# Mutating a minibinder against a flavobacterial 3-oxoacyl-ACP synthase

The binder covers a patch of strands, loops and a helix on a 3-oxoacyl-ACP synthase from Flavobacteriia. This surface combines hydrophobic side chains with exposed backbone, serines and lysines.

Target sequence: MINKKEFIQYLEAYFSEKALLIHQEIEQLRADISSDTKSTAGDKHETSRAMAQLEMEKLGNQILDYHKKIQWIKQLGLENPASETIQTGSLIRLSNGWYFLGPGLGKITFGNEHVFCISIKSPIGQQLFNKKKGQLIELSGKELCIESIF

Starting 72-residue minibinder: SLVARLMEKAARLYEKAKRTGKPEDIEELAAQYKALLEALRENGKKPSPEEEEANLEAHVKVSNLLGEAESQ

Predicted structure:
Amino acid sequence: MINKKEFIQYLEAYFSEKALLIHQEIEQLRADISSDTKSTAGDKHETSRAMAQLEMEKLGNQILDYHKKIQWIKQLGLENPASETIQTGSLIRLSNGWYFLGPGLGKITFGNEHVFCISIKSPIGQQLFNKKKGQLIELSGKELCIESIF
Amino acid sequence: SLVARLMEKAARLYEKAKRTGKPEDIEELAAQYKALLEALRENGKKPSPEEEEANLEAHVKVSNLLGEAESQ
């Protein structure tokens, strides 16, 4: 049995950890640029700094994307779907395991369980969307029953 | 071994497809997962629990990538 509130909090922490690792990578690049100011001359030095600054910009955008995902996950945890159907933010028990309809992270380990995080935009996500408890779906050549929706 | 080499290639193709989002890269990844699963199924009439888990995980990964590609 998986507690949905605890799982959503775990995903928030998961995204926060990813953002932190990228921040550390930016700091390493910043340190590398500072130490390299006198190591090369002319065009090589300017090209190396330009490439590093482009990489830092790319990494900074990734951090912003993770913060947007954190806010999105928080909002999903605050909203309680009144529907009996699978919606974005549903935690789902199928015959073969646990699924979460939200970020497309693939298999996530949570405690002693695995949860398949499925993007709503994906083919699997579209199969699940709006289904009800007791309905059947097919995944990987297997027919599965929707046992619970949380 | 063959399985180990196929797994290493699948990992590289996954990272490439995730980075590019291109349909051809996702299709190449899907084909690689198929080859890996065929290599795992040697002699087996019934998939092992490990093989079924690997197949499901691969299916989920490809499905999620297809969803991200359509959002671009």

Binder helix 3 makes the starting interface, packing against target F116, I118, P123 and I124 and forming salt bridges with target K107 and K142. All structures and binding effects here are computed, not measured. Each mutation is made on the working design, the best one so far.

## 1. A11D

Binder A11, in helix 1, has no consistent contact with the target. With aspartate there, predicted affinity is higher, and A11D enters the working design. D11 makes no steady contact either, so the interface does not explain the gain.

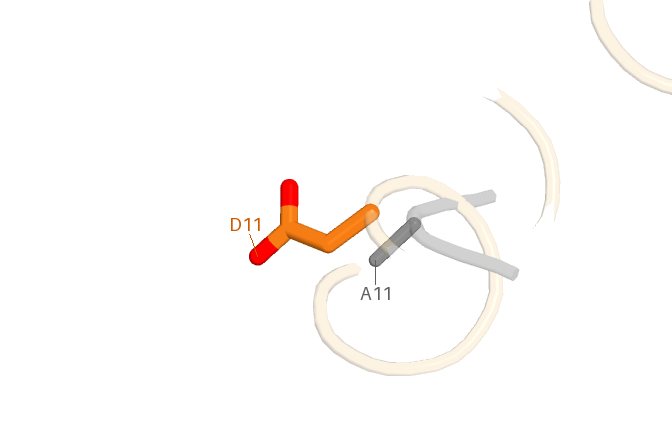
A11D, with the old side chain gray and the new one orange; target residues, otherwise blue, are too distant to draw. Only one of the repeated predictions is pictured each time, with dashes for its possible hydrogen bonds; the text follows the consensus of the predictions, so the two can differ.

## 2. L56F

Binder L56, in helix 3, rests against target F116. The phenylalanine variant is a poorer predicted binder. Its ring reaches target Y99, L139 and S140 as well as F116, but binder E52 loses its salt bridge and H59 a hydrogen bond. The added bulk may shift neighbouring residues.

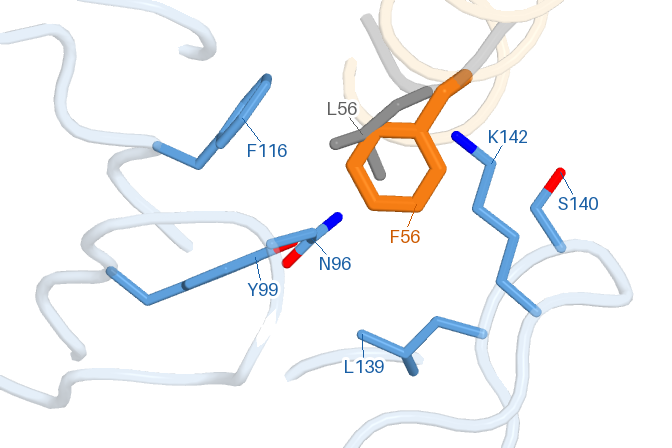
L56F among target Y99, F116, L139 and S140.

## 3. V60I

Binder V60 lies over target G106, F116 and I118. Isoleucine is predicted to be neutral, so valine stays. I60 holds F116 and I118 but not G106, and binder E57 loses its salt bridge. This hydrophobic spot appears to tolerate a slightly larger branched side chain.

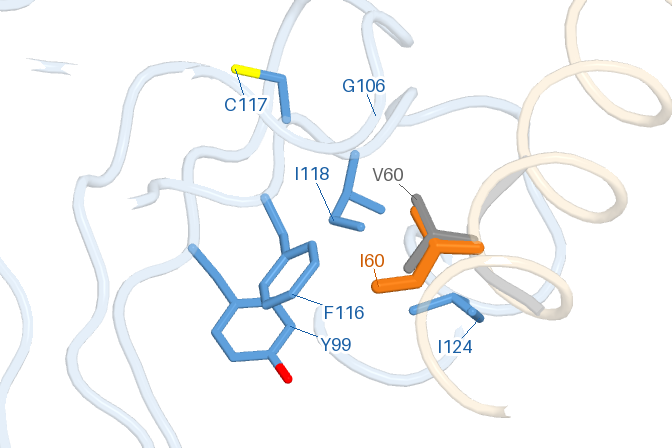
V60I beside target G106, F116 and I118.

## 4. G67F

Binder G67, late in helix 3, only grazes target K121, S122 and P123. Predicted affinity is far lower with phenylalanine. No reliable bound arrangement emerges, plausibly because a ring cannot fit where the helix passes so close to the target.

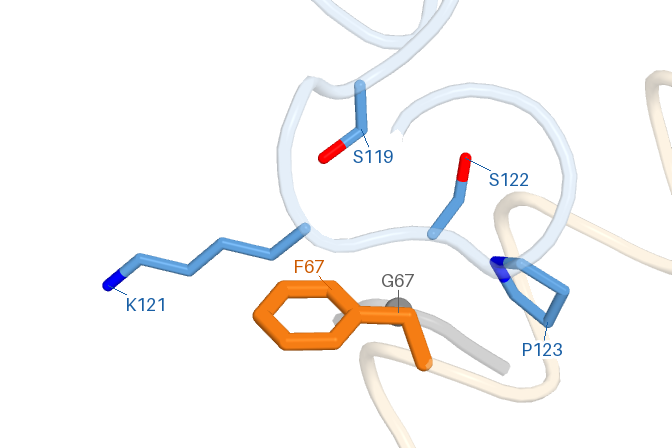
G67F near target K121, S122 and P123.

## 5. L56Y

Tyrosine replaces binder L56, the leucine against target F116. The mutation is expected to hurt. Y56 hydrogen-bonds to target Y99 and contacts F116, L139 and S140, while binder H59 loses a hydrogen bond to S140. As with phenylalanine, wider contact does not seem to repay the cost of accommodating a ring.

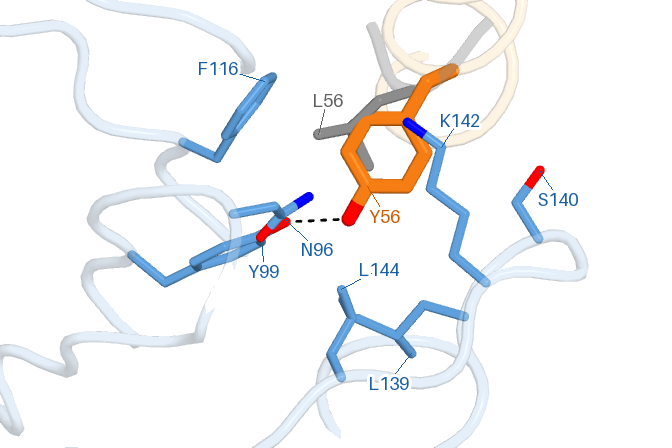
L56Y with target Y99, F116, L139 and S140.

## 6. L56K

This design exchanges binder L56, which covers target F116, for lysine. It is a much poorer predicted binder and cannot be placed on the target with confidence. A charge probably suits this hydrophobic surface even less than an oversized ring does.

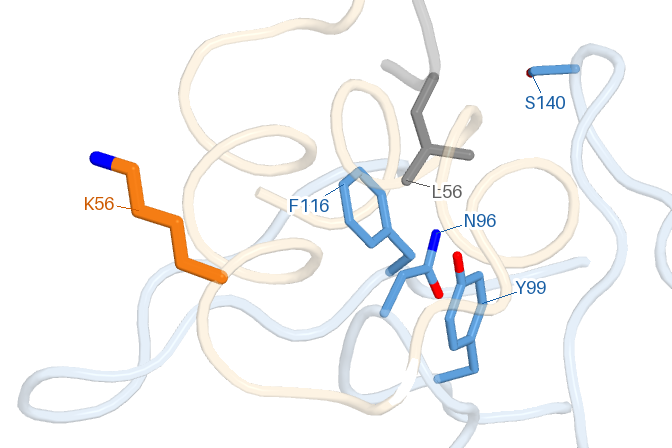
L56K laid onto the earlier design's pose, near target Y99 and F116.

## 7. S63N

Binder S63 hydrogen-bonds to target S122 and the backbone of I124, and also packs against I124. Asparagine is predicted to be deleterious. N63 keeps the I124 interactions and touches target P123, but the S122 bond disappears, suggesting that the longer amide cannot reproduce the hydroxyl's geometry.

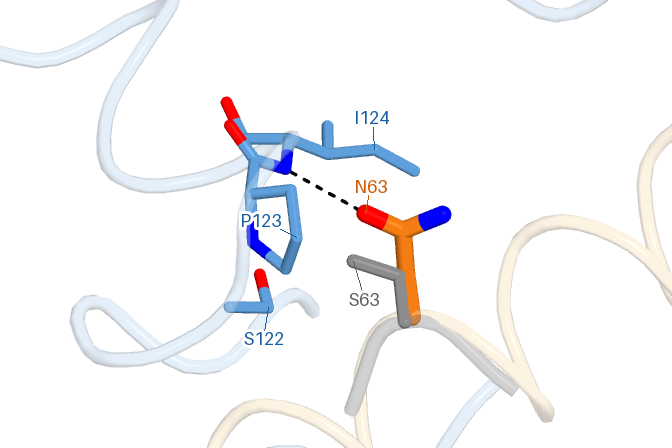
S63N beside target S122, P123 and I124.

## 8. N64A

Binder N64 sits against target G104 and hydrogen-bonds to the backbone of C117 and S119. Shortening it to alanine lowers predicted affinity sharply, leaving no dependable model of the complex. A methyl group cannot make those bonds, which likely anchor the helix.

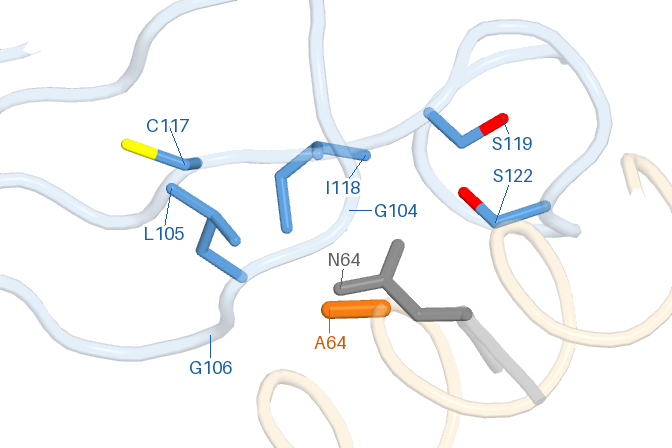
N64A near target G104, C117 and S119.

## 9. N64K

Lysine takes the place of binder N64, the amide bonded to the target backbone at C117 and S119. This is expected to hurt badly, and the binding mode becomes uncertain. Lysine is longer and cannot both donate and accept hydrogen bonds, so polarity alone appears insufficient.

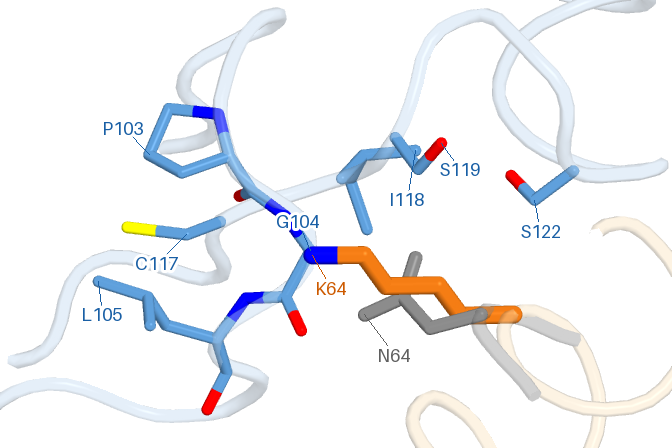
N64K laid onto the earlier design's pose, with target G104, C117 and S119.

## 10. E52D

Binder E52 leans on target K142 and forms a salt bridge with it. Predicted affinity is about the same with aspartate, and glutamate stays. D52 keeps the bridge without the packing, which suggests that side-chain length matters little here.

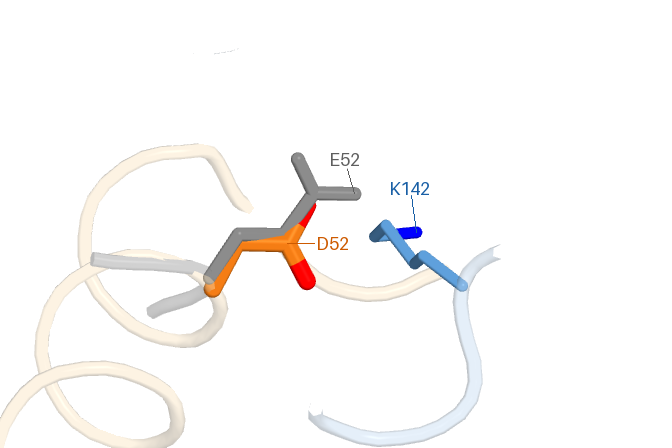
E52D next to target K142.

## 11. E57N

Binder E57 packs along target K107 and pairs with its charge. Asparagine is predicted to be neutral and is not kept. N57 bonds to the K107 backbone and touches target F116, and binder E53 gains a hydrogen bond to target H114. These may offset the lost salt bridge and the contacts lost by binder H59 and V60.

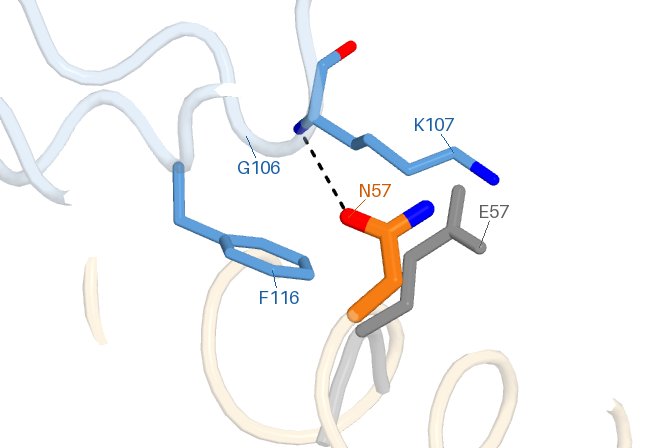
E57N with target G106, K107 and F116.

## 12. L66H

Binder L66 rests on target P123. Histidine leaves predicted affinity essentially unchanged, so leucine remains. H66 covers the same proline, suggesting that this contact does not require an aliphatic side chain.

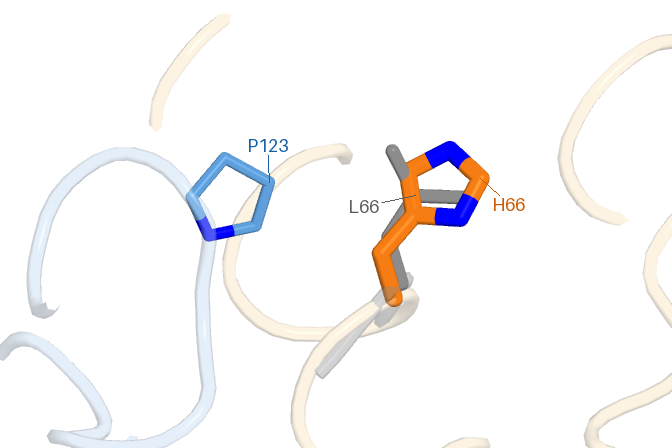
L66H beside target P123.

## 13. S63A

Alanine removes the binder S63 hydroxyl, which bonds to target S122 and the I124 backbone. The result is a poorer predicted binder. A63 still touches I124, and binder L56 and H59 gain packing, but this apparently cannot replace the serine's hydrogen bonds.

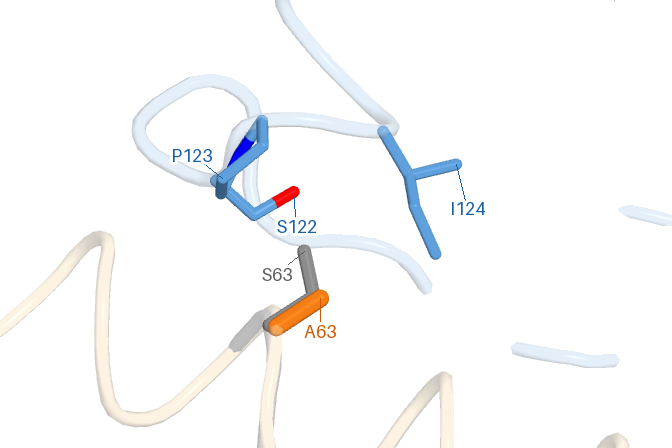
S63A near target S122, P123 and I124.

## 14. V60P

Proline replaces binder V60, which meets target F116 and I118 from the middle of helix 3. The mutation is predicted to be strongly deleterious, with no trustworthy docking geometry. Proline lacks a backbone amide hydrogen and probably distorts the helix that carries the interface.

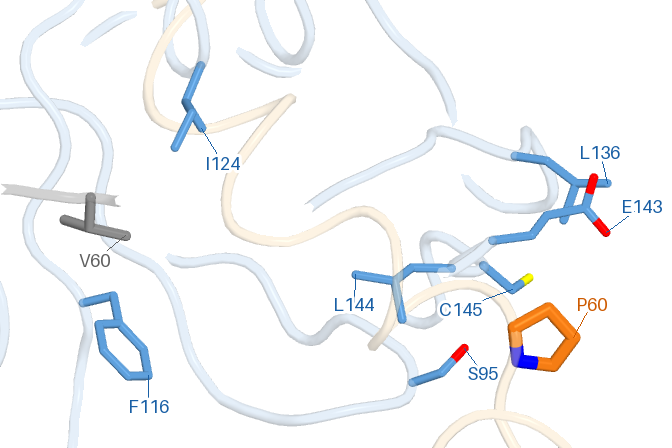
V60P laid onto the earlier design's pose, with target residues including F116 and I124.

## 15. A30K

Binder A30, in helix 2, makes no lasting contact with the target. With lysine, predicted affinity is much higher, and A30K joins A11D in the working design. K30 has no steady target partner either, but binder Y33 now packs against target P123. The effect may be indirect, perhaps through the way helix 2 sits.

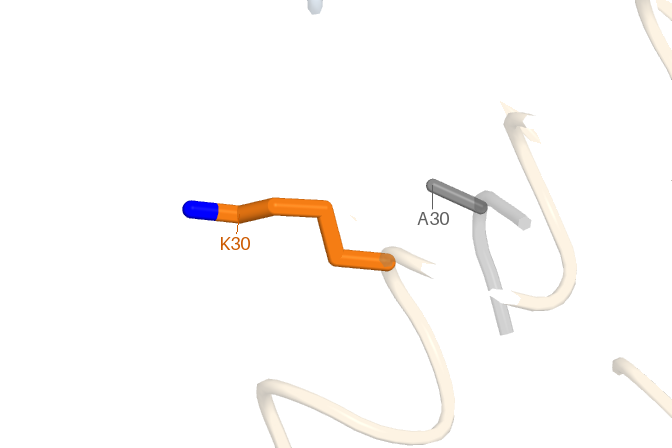
A30K, with the old binder laid onto the new pose and no target residue close enough to draw.

## 16. S63D

Aspartate replaces binder S63, which bonds to target S122 and the I124 backbone in the new working design too. Predicted affinity is far lower. Like asparagine, D63 touches target P123 and I124 and keeps the backbone bond while losing S122. Partly burying a charge may add a further penalty.

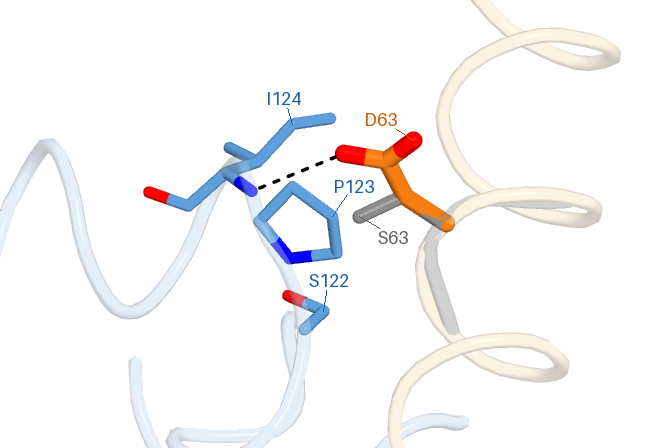
S63D with target S122, P123 and I124.

## 17. N64W

This design puts tryptophan at binder N64, next to target G104 and the backbone of C117 and S119. It is a far poorer predicted binder, with no convincing placement on the target. The indole is probably too large and, like alanine and lysine, cannot copy the amide's bonding.

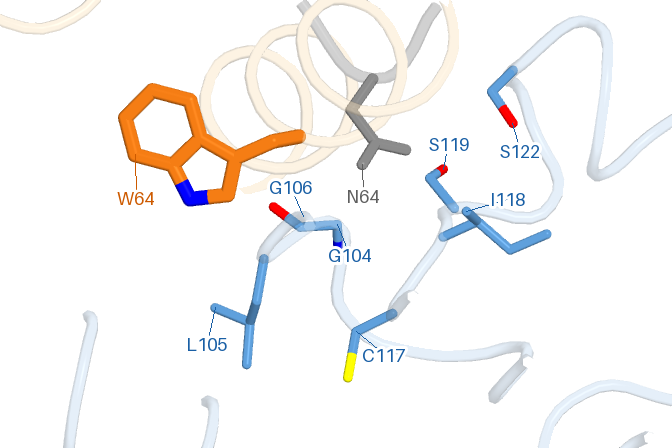
N64W among target G104, C117, I118 and S119.

## 18. E53I

Binder E53 forms a salt bridge with target K107. Isoleucine is expected to hurt and is not kept. I53 contacts target H114 instead, and binder Y33 leaves target P123, although binder L56 and H59 gain packing. Either the lost charge pair or the lost Y33 contact could account for the decline.

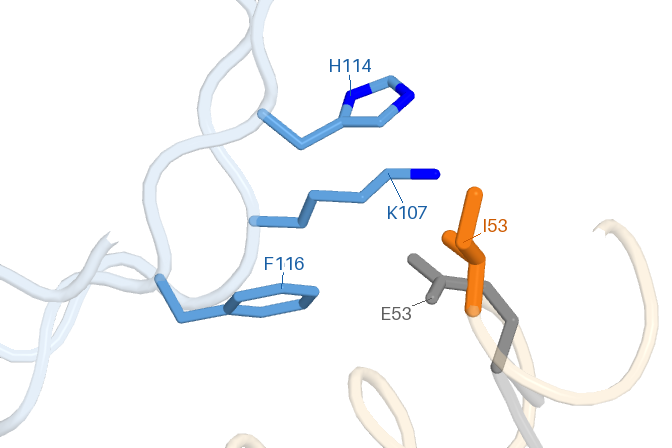
E53I near target K107, H114 and F116.

## Final design

The best design is A11D/A30K, a far better predicted binder than the start, with a confidently modelled interface.

Final sequence: SLVARLMEKADRLYEKAKRTGKPEDIEELKAQYKALLEALRENGKKPSPEEEEANLEAHVKVSNLLGEAESQ

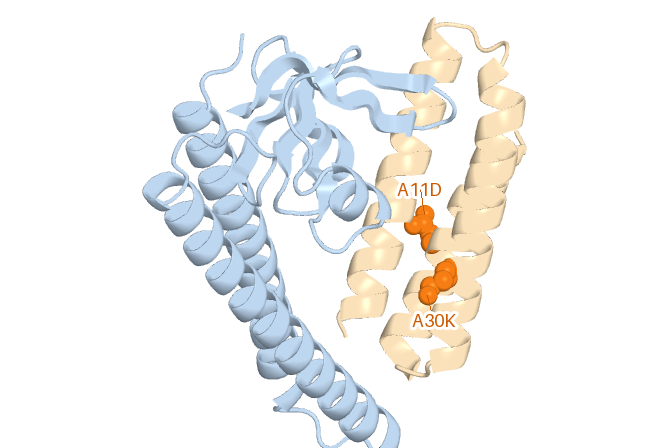
The final complex, with the target pale blue, the binder pale orange and the A11D/A30K side chains as orange spheres.

## What this target wants

The predictions favor an unbroken helix 3 with precisely sized polar residues: asparagine at binder position 64 for the target backbone at C117 and S119, and serine at 63 for target S122 and I124. Alongside them, they favor leucine at 56 against target F116, and valine or isoleucine at 60 over F116 and I118. Binder H59, never mutated, contacts target I124, L139 and S140.

Around this core, glutamate is favored over isoleucine at binder position 53, opposite target K107, while E52D, E57N and L66H are each tolerated. In the final model, helix 2 adds binder Y33, L40 and R41 against target P123, S140 and E138, respectively. Both predicted gains come from charged residues without steady target contact, binder D11 and K30, so positions outside the interface deserve attention.

On the binder, the predictions argue against aromatic rings or lysine at 56, proline at 60, a bulky ring at 67, and replacing S63 or N64.